Q: Which surface of the target does the binder cover?

A: It covers one face of the helicase ATP-binding domain of CG8611, a probable ATP-dependent RNA helicase from Drosophila melanogaster. Target helices supply a largely greasy stretch (L22, A23, L26, P27, L31) edged by charged K20, E30, K34 and K66. Beside it lie strand residues such as V12, F123, M166 and I190, and loops containing G7, K8, Q162 and L163. All structures and binding outcomes here are computed estimates, and no experiment has tested them.

Q: These are the two chains, starting with the target.
Target sequence: IPEVLQGKDVLVRSQTGSGKTLAYALPLVELLQKQQPRIQRKDGVLALVIVPTRELVMQTYELIQKLVKPYTWIVPGSLLGGESRKSEKARLRKGINILIGTPGRLVDHLLHTASFKLTKLQFLILDEADRLLELGYERDVKQLVEAIDKQRAECEDKELPQLQRMLLSATLTSQVQQLAGLTLKNPLYI
Starting binder: MEEEGLTEEELEELLALVMGISFAMVLNQFRQSDDPEELEEYAEDFMGVVKERLLEQVREEREEQ

Co-folded model of the target and the binder:
Amino acid sequence: IPEVLQGKDVLVRSQTGSGKTLAYALPLVELLQKQQPRIQRKDGVLALVIVPTRELVMQTYELIQKLVKPYTWIVPGSLLGGESRKSEKARLRKGINILIGTPGRLVDHLLHTASFKLTKLQFLILDEADRLLELGYERDVKQLVEAIDKQRAECEDKELPQLQRMLLSATLTSQVQQLAGLTLKNPLYI
Amino acid sequence: MEEEGLTEEELEELLALVMGISFAMVLNQFRQSDDPEELEEYAEDFMGVVKERLLEQVREEREEQ
């Protein structure tokens, strides 16, 4: 396996549709469940999926719940914004391994929830990036990416897992390509 | 409405995406060895498991319709 293929982020150009969530969700779940020692809910967020709408959060969460069903030690969770912030804080404190949310709600917790740590993050997935930008989330997405990089850079634990970033989009507008250039490291195009 | 799920063309496209993404993920996560033979074996096993599970999901959806 050539060295040039290792350590790459991913850019996926694919038409939107509910079936496309499975394209990243299935390998994500299967890779996490293979880890030894087993991940624990107290490890916190290991995969963060950022999607543009509350409806897509629900759809993505339901699919991931189905996929992790055999792996009871893996805890999925969602942030929708309709739940009280206190309730969301409690769930984040208890631990969520695969977190799905919209950018604004995630930024809110990033700023105001001390127990929300992304230091151990292994996967960052921006799904429907063209729509994220169309809906005006560019600032929030950039803020999340910068905070993740900052938290991981400030961590004293030298054994942090590699972070892989993935951006999925149906259209590669100039705005999407600009975002990909700012967030992805040497992306592999699919 | 969406009882049938995917057409054959859509399934082929989904499979290709799943396999491509799976490959990119396993290459990035294999941290323990510089041995190319060990990496290749791990990647092949992982890709096989993912493919099998994808086909199970498709079969289950078709049977529910």
How does the binder sit on that surface?

A: It is a 65-residue minibinder that uses two helices. In helix 1, L17, I21 and M25 meet greasy target residues. In helix 2, F46, V50 and R53 lie along the target's L26, E30 and neighbors. This is the first working design. Each variant is compared with the working design and replaces it only if predicted to be better.

Q: Take V to A at position 18, I to D at 21, A to L at 24 and L to P at 27. Is this variant predicted to improve on the working design?

A: No, it is a large predicted step backward, and the working design stands. All four replacements are in helix 1. I21 had packed against the target's V12, A23, Y24 and M166, V18 against A23, and L27 against I1 and L5, while A24's backbone hydrogen-bonded to Q164. The model no longer places the binder reliably. One likely factor is D21, which brings a negative charge to a greasy pocket.

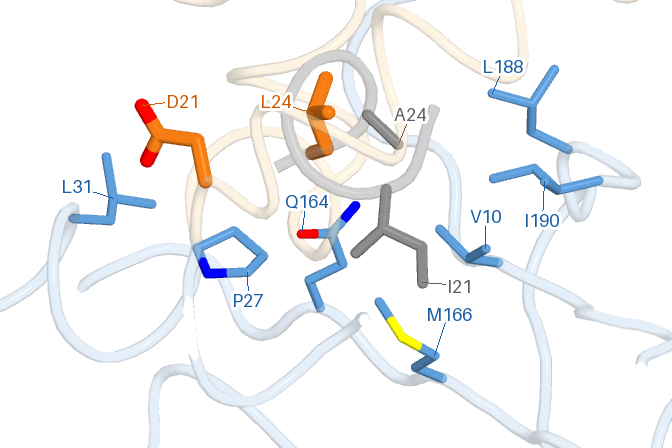
I21D and A24L laid onto the earlier design's pose, near target residues V10, M166 and I190, with the old side chains gray, the new ones orange and the target's residues blue. Each close-up shows one of several predicted models, with close polar atoms joined by dashes; some don't hold up in repeat predictions, and the text doesn't count them.

Q: Should L to G at position 17, V to Q at 18, L to W at 39 and Q to R at 57 be avoided?

A: Yes, as a set: predicted binding drops sharply, so the working design is kept. L17 had packed on the target's K20 and A23, V18 on A23, L39 on I1 and Q57 on L67. No dependable pose remains to show what the new residues do. G17 has no side chain to fill L17's place, which probably hurts.

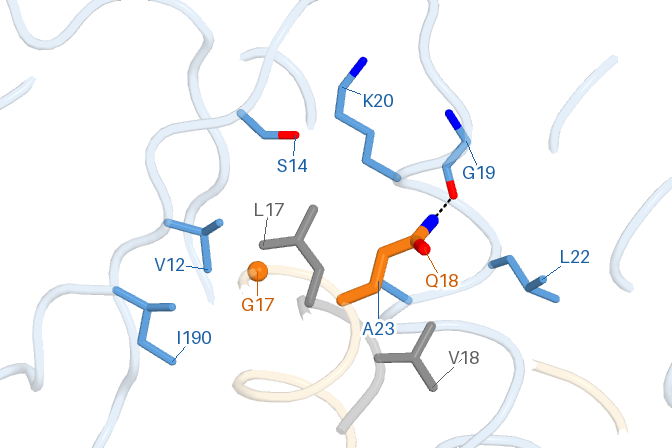
L17G and V18Q in helix 1, near target residues V12, K20, A23 and I190.

Q: Is predicted binding lower or higher after L to M at position 27 and F to M at 46?

A: Lower, by a clear margin, so the working design is unchanged. In helix 1, M27 keeps L5 of the target but loses I1. In helix 2, M46 keeps E30, L31 and K34 but loses P27. S22 and V49 pick up contacts with P27 and E30, while L14 loses A23. Losing F46's flat aromatic ring may be part of the cost.

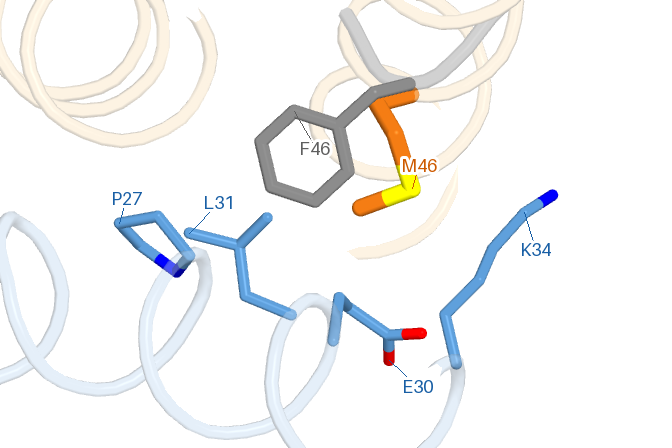
F46M in helix 2, near target residues P27, E30, L31 and K34.

Q: True or false: L to Q at position 17, F to L at 23, M to A at 25 and Q to R at 57 strengthen predicted binding?

A: False; predicted binding gets much weaker, and the working design remains. The binder shifts on the target, and none of the four new residues holds a steady contact. M25 had packed on the target's P27, L28, F123 and M166, whereas F23 had only grazed L5. A25 is probably too small to fill the space M25 occupied.

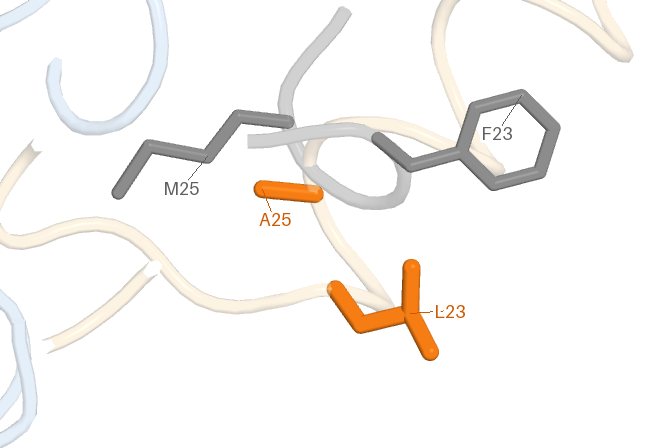
M25A and F23L, with the old binder laid onto the new pose and no target residue close enough to be drawn.

Q: Is the variant with M to L at position 25, L to I at 27, F to A at 46 and R to V at 53 predicted to be better than the working design?

A: No, it is predicted to be far worse and is set aside. R53, in helix 2, had made a salt bridge with the target's E30, hydrogen bonds to L67's backbone and to Y71, and packing contacts with L26 and L67. The new pose can't be trusted, but uncharged V53 cannot make that salt bridge, a plausible part of the loss.

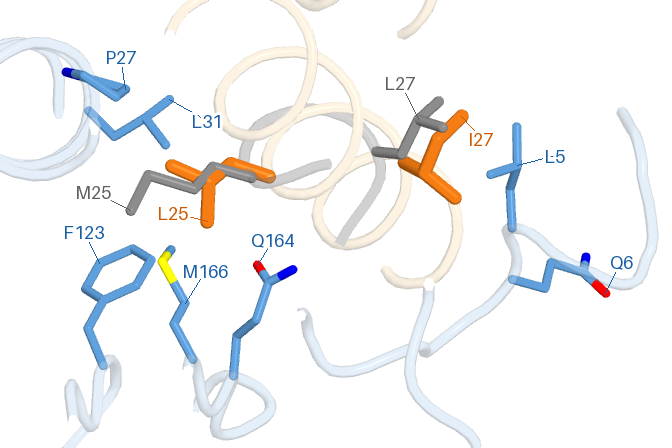
M25L and L27I in helix 1, near target residues L5, P27, F123 and M166.

Q: Should E to K at position 13 and A to E at 24 be avoided?

A: Yes, at least together: the predicted drop is large, and the working design carries on. Both residues are in helix 1. E13 had formed a salt bridge with the target's K20, and A24's backbone had hydrogen-bonded to Q164. The model finds no trustworthy arrangement for the pair. K13 would set one positive charge against another at K20, which may contribute.

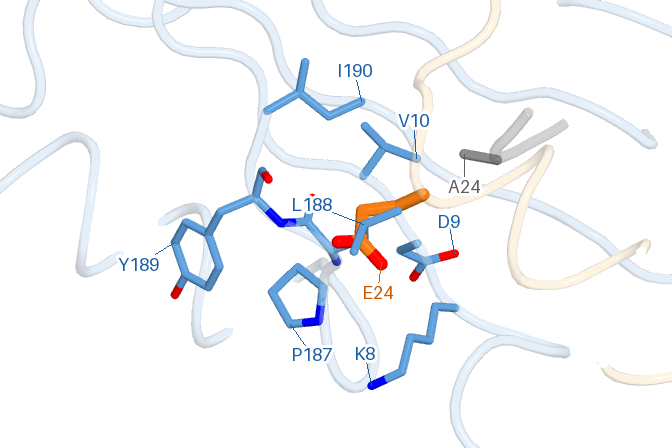
A24E laid onto the earlier design's pose, near target residues K8, V10, L188 and I190.

Q: Is predicted binding lower or higher after Q to M at position 29, R to E at 31, L to R at 39 and Y to F at 42?

A: Much lower, so nothing is carried forward. Q29 had packed on the target's L31 and F123, L39 on I1, and Y42 on K34, while R31, in the loop between the helices, had only brushed Q162. The variant's placement is too uncertain to read new contacts. R39 would put a charge where a greasy leucine met I1, a possible cause.

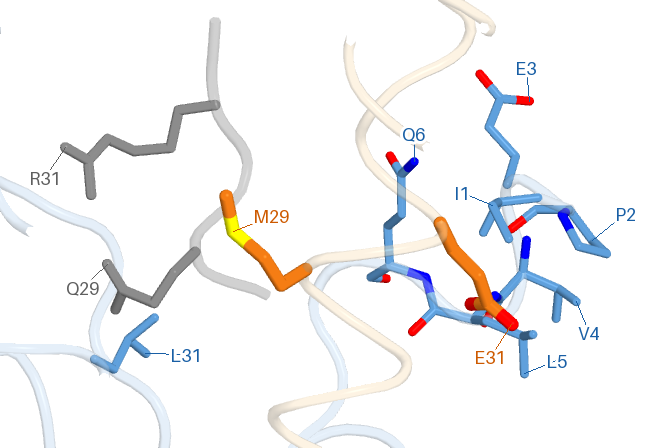
Q29M and R31E laid onto the earlier design's pose, near target residues I1, E3, L5 and L31.

Q: True or false: M to Q at position 25 and R to M at 53 strengthen predicted binding?

A: False; predicted binding is far weaker, and the working design stays. Q25 keeps only P27 of M25's four target partners. M53 still packs on L26 but loses the salt bridge with E30 and both hydrogen bonds. A few contacts appear elsewhere, including one from N28's side chain to K8's backbone, but they don't make up the difference. Polar Q25 probably suits its greasy surroundings poorly.

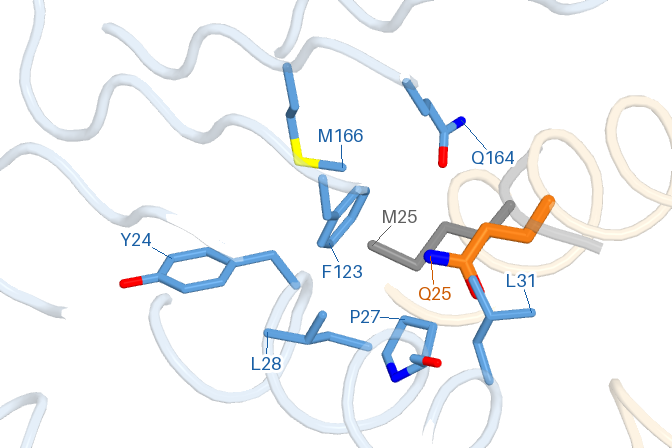
M25Q in helix 1, near target residues P27, L28, F123 and M166.

Q: Does the variant with Q to L at position 29, V to Y at 50, R to K at 53 and E to D at 60 come out ahead of the working design?

A: No, it is predicted to fall far behind, and the working design holds its place. V50 had packed on the target's L26 and E30 beside R53, while E60 had no steady contact. The modeled pose is unreliable. K53 keeps the positive charge, so charge alone doesn't explain the result. The bulk of Y50 may be a problem in this packed stretch.

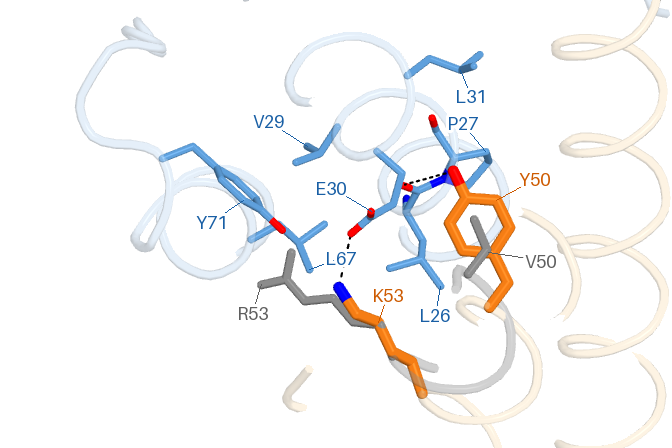
V50Y and R53K in helix 2, near target residues L26, E30, L67 and Y71.

Q: Should E to D at position 13 and Q to E at 57 be avoided?

A: Not necessarily; the pair is predicted to be roughly neutral. With no gain, the working design is retained. D13 loses the salt bridge with the target's K20, while E57 gives up packing on L67 for a salt bridge with K66. One salt bridge may roughly offset the other, E57's negative charge being well matched to a lysine.

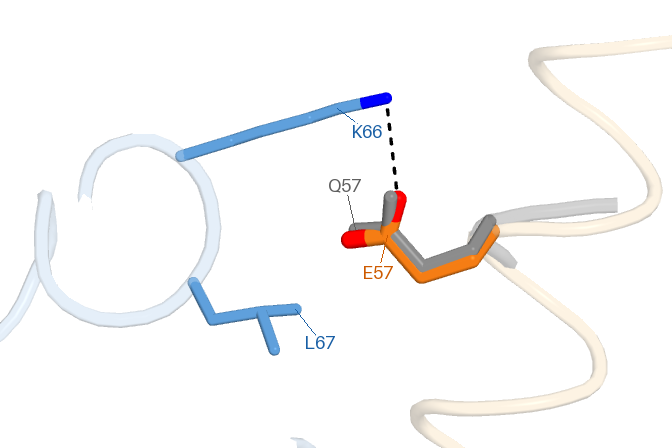
Q57E in helix 2, near target residues K66 and L67.

Q: Is predicted binding lower or higher after G to W at position 20, I to Y at 21, S to Y at 22 and A to S at 24?

A: Far lower, so the working design is untouched. In helix 1, I21 had filled a greasy site, while G20 and S22 had just touched the target's I190 and P27. No pose emerges with confidence. Three much bulkier side chains in a row probably can't fit so close to the target.

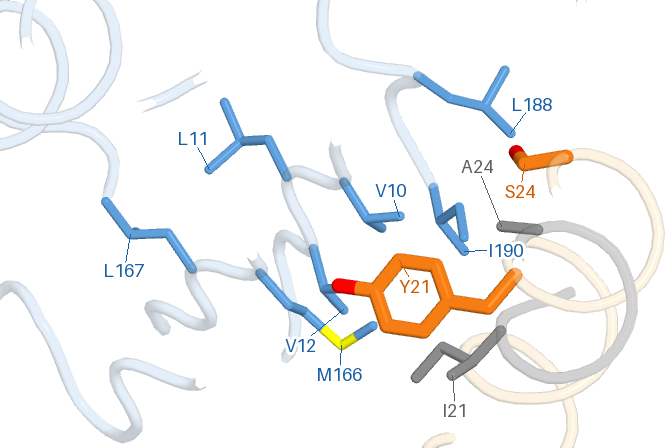
I21Y and A24S laid onto the earlier design's pose, near target residues V10, V12, M166 and I190.

Q: True or false: L to F at position 17 and I to L at 21 strengthen predicted binding?

A: False; predicted binding falls a long way, and the working design is kept. Yet the modeled contacts look richer. F17 packs on the target's V12, S14, K20 and I190, though it loses A23. L21 gains V10 and I190 while losing M166. The contacts don't explain the size of the drop, so more of them doesn't guarantee a better design.

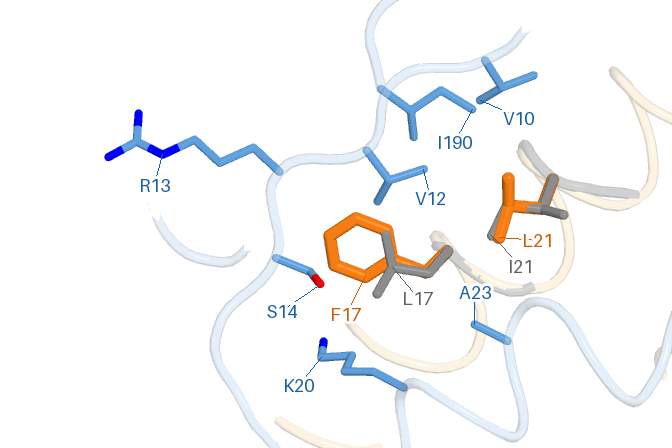
L17F and I21L in helix 1, near target residues V12, K20, A23 and I190.

Q: Is the variant with E to N at position 2, E to V at 13, M to F at 25 and F to K at 46 predicted to be an improvement?

A: No, it is a large predicted setback, and the working design continues. E2, in the loop at the start of the chain, had no steady contact. E13, M25 and F46 had all been engaged, F46 with the target's P27, E30, L31 and K34. The model has no firm pose to offer. K46 would swap a greasy ring for a positive charge near K34, a likely handicap.

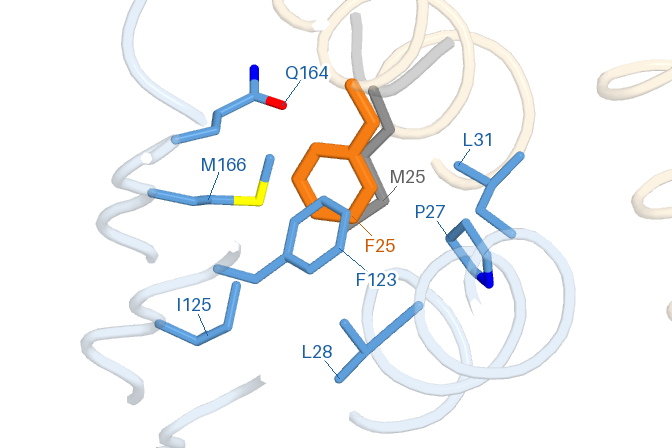
M25F in helix 1, near target residues P27, L28, F123 and M166.

Q: Should A to I at position 24, M to H at 25, Q to A at 29 and R to E at 53 be avoided?

A: Yes, as a group: predicted binding is much poorer, and the working design is not replaced. The first three alter helix 1 where it meets Q164, the greasy site around M166, and L31. The fourth reverses the charge at R53. Without a credible pose, new contacts can't be read. E53 would face the target's E30, negative against negative, which probably counts against it.

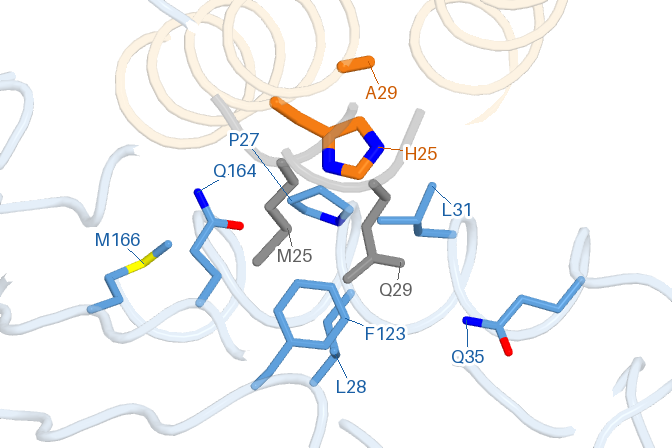
M25H and Q29A laid onto the earlier design's pose, near target residues P27, L31, F123 and M166.

Q: Is predicted binding lower or higher after E to T at position 13, N to E at 28, Y to E at 42 and R to S at 53?

A: Lower, and by a lot, so the working design stays in place. T13 and E42 make no steady contact, so the partners K20 and K34 are lost. E28 packs on the target's Q162 instead of Q164, and S53 only grazes L26. A new salt bridge between E60 and K66 doesn't rescue the set. Short, uncharged S53 can't replace R53's salt bridge, probably a real cost.

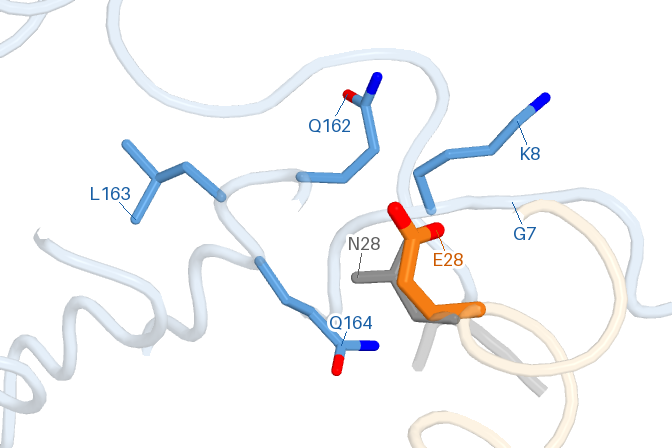
N28E near the end of helix 1, near target residues G7, K8, Q162 and Q164.

Q: True or false: L to I at position 14 and F to L at 46 strengthen predicted binding?

A: False; predicted binding gets plainly weaker, and the working design is unchanged. I14 trades the target's A23 for G19 and K20. L46 keeps E30, L31 and K34 but loses P27. New contacts from I21, V49 and Q57 don't compensate. L46 is greasy but not aromatic, which may matter here.

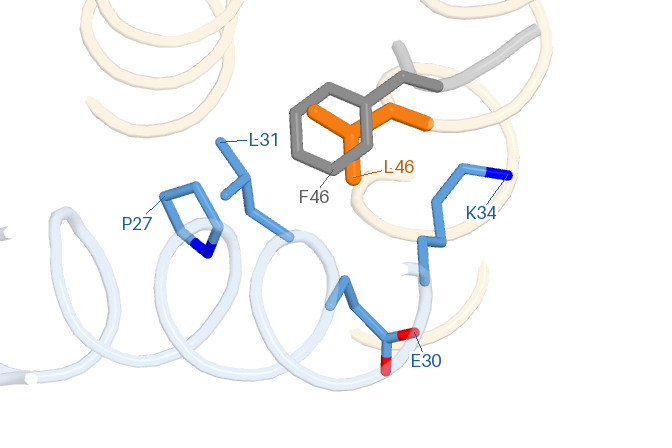
F46L in helix 2, near target residues P27, E30, L31 and K34.

Q: Is the variant with N to Y at position 28 and Y to F at 42 predicted to improve on the working design?

A: Yes, it is predicted to be better, and it becomes the new working design, with Y28 and F42 carried forward. N28 had packed only on the target's Q164. Y28 reaches G7, K8, Q162, L163 and Q164, and its side chain hydrogen-bonds to L163's backbone. F42 keeps K34 and adds L31, while Q29 loses L31. Y28's larger aromatic side chain probably helps it cover the loops.

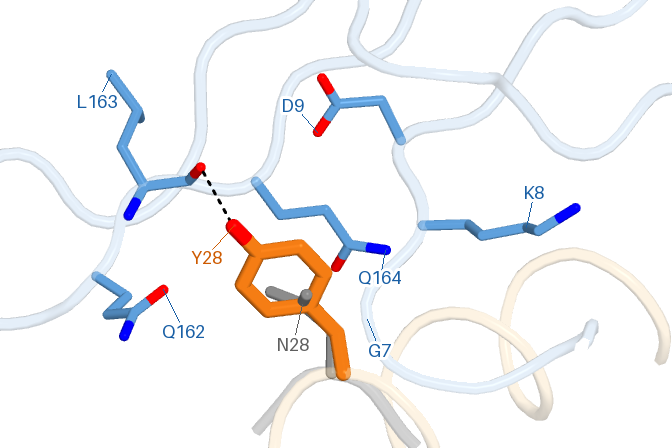
N28Y near the end of helix 1, near target residues G7, K8, Q162, L163 and Q164.

Q: Now on that design, should V to T at position 18, G to A at 20, L to F at 54 and Q to V at 57 be avoided?

A: No, the set is predicted to boost binding, and all four are carried forward. T18 still packs on the target's A23, and F54 still meets L22 and L26. A20 now packs on I190, and V57 swaps L67 for L22. L17 moves from K20 to V12 while holding A23, and S22 gains P27. Small greasy additions at 20 and 57 may suit this surface.

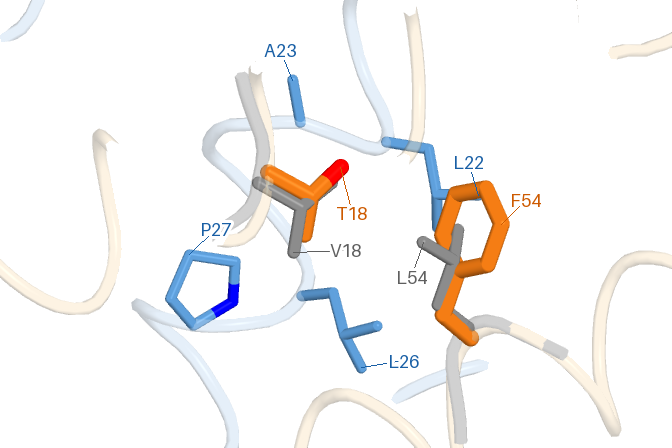
V18T and L54F, near target residues L22, A23, L26 and P27.

Q: Which design is best overall, then?

A: The last one, with T18, A20, Y28, F42, F54 and V57. It is predicted to bind better than the starting design, and its interface is modeled with confidence.
Final binder: MEEEGLTEEELEELLALTMAISFAMVLYQFRQSDDPEELEEFAEDFMGVVKERFLEVVREEREEQ

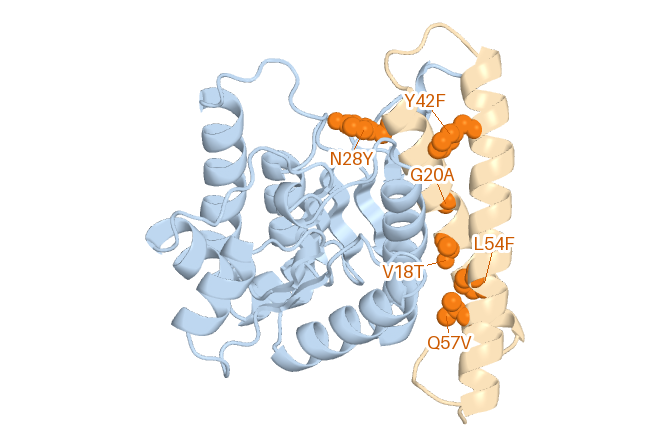
The whole final complex, with the target pale blue, the binder pale orange and the side chains that differ from the start shown as orange spheres.

Q: What does this target want from a binder?

A: The predictions favor a greasy core in helix 1, with L17, I21 and M25 against V12, A23, P27, F123 and M166 of the target. Every replacement tried at those three positions sits in a much worse variant, even greasy ones. Position 24 looks best left as A, since L, E, S and I all appear in failing sets. At position 20, A appears in a favorable set and W in a poor one, which hints at a small side chain.

Near the target's loops, a large aromatic residue such as Y28 is favored over N or E. In helix 2, F46 looks worth keeping: M, L, A and K all come with losses. R53 also looks valuable for its salt bridge with E30, and even K appears only in a failing set. Position 57 is more tolerant. V belongs to the best design and E to a neutral pair, while R appears only in poor sets. The E13 salt bridge with K20 seems dispensable, at least when E57 pairs with K66.

The things to avoid are charge or polarity in the greasy core, bulk where the helix runs close to the target, and like charges facing each other. Every variant combined several replacements, so these are leanings for each position rather than isolated effects.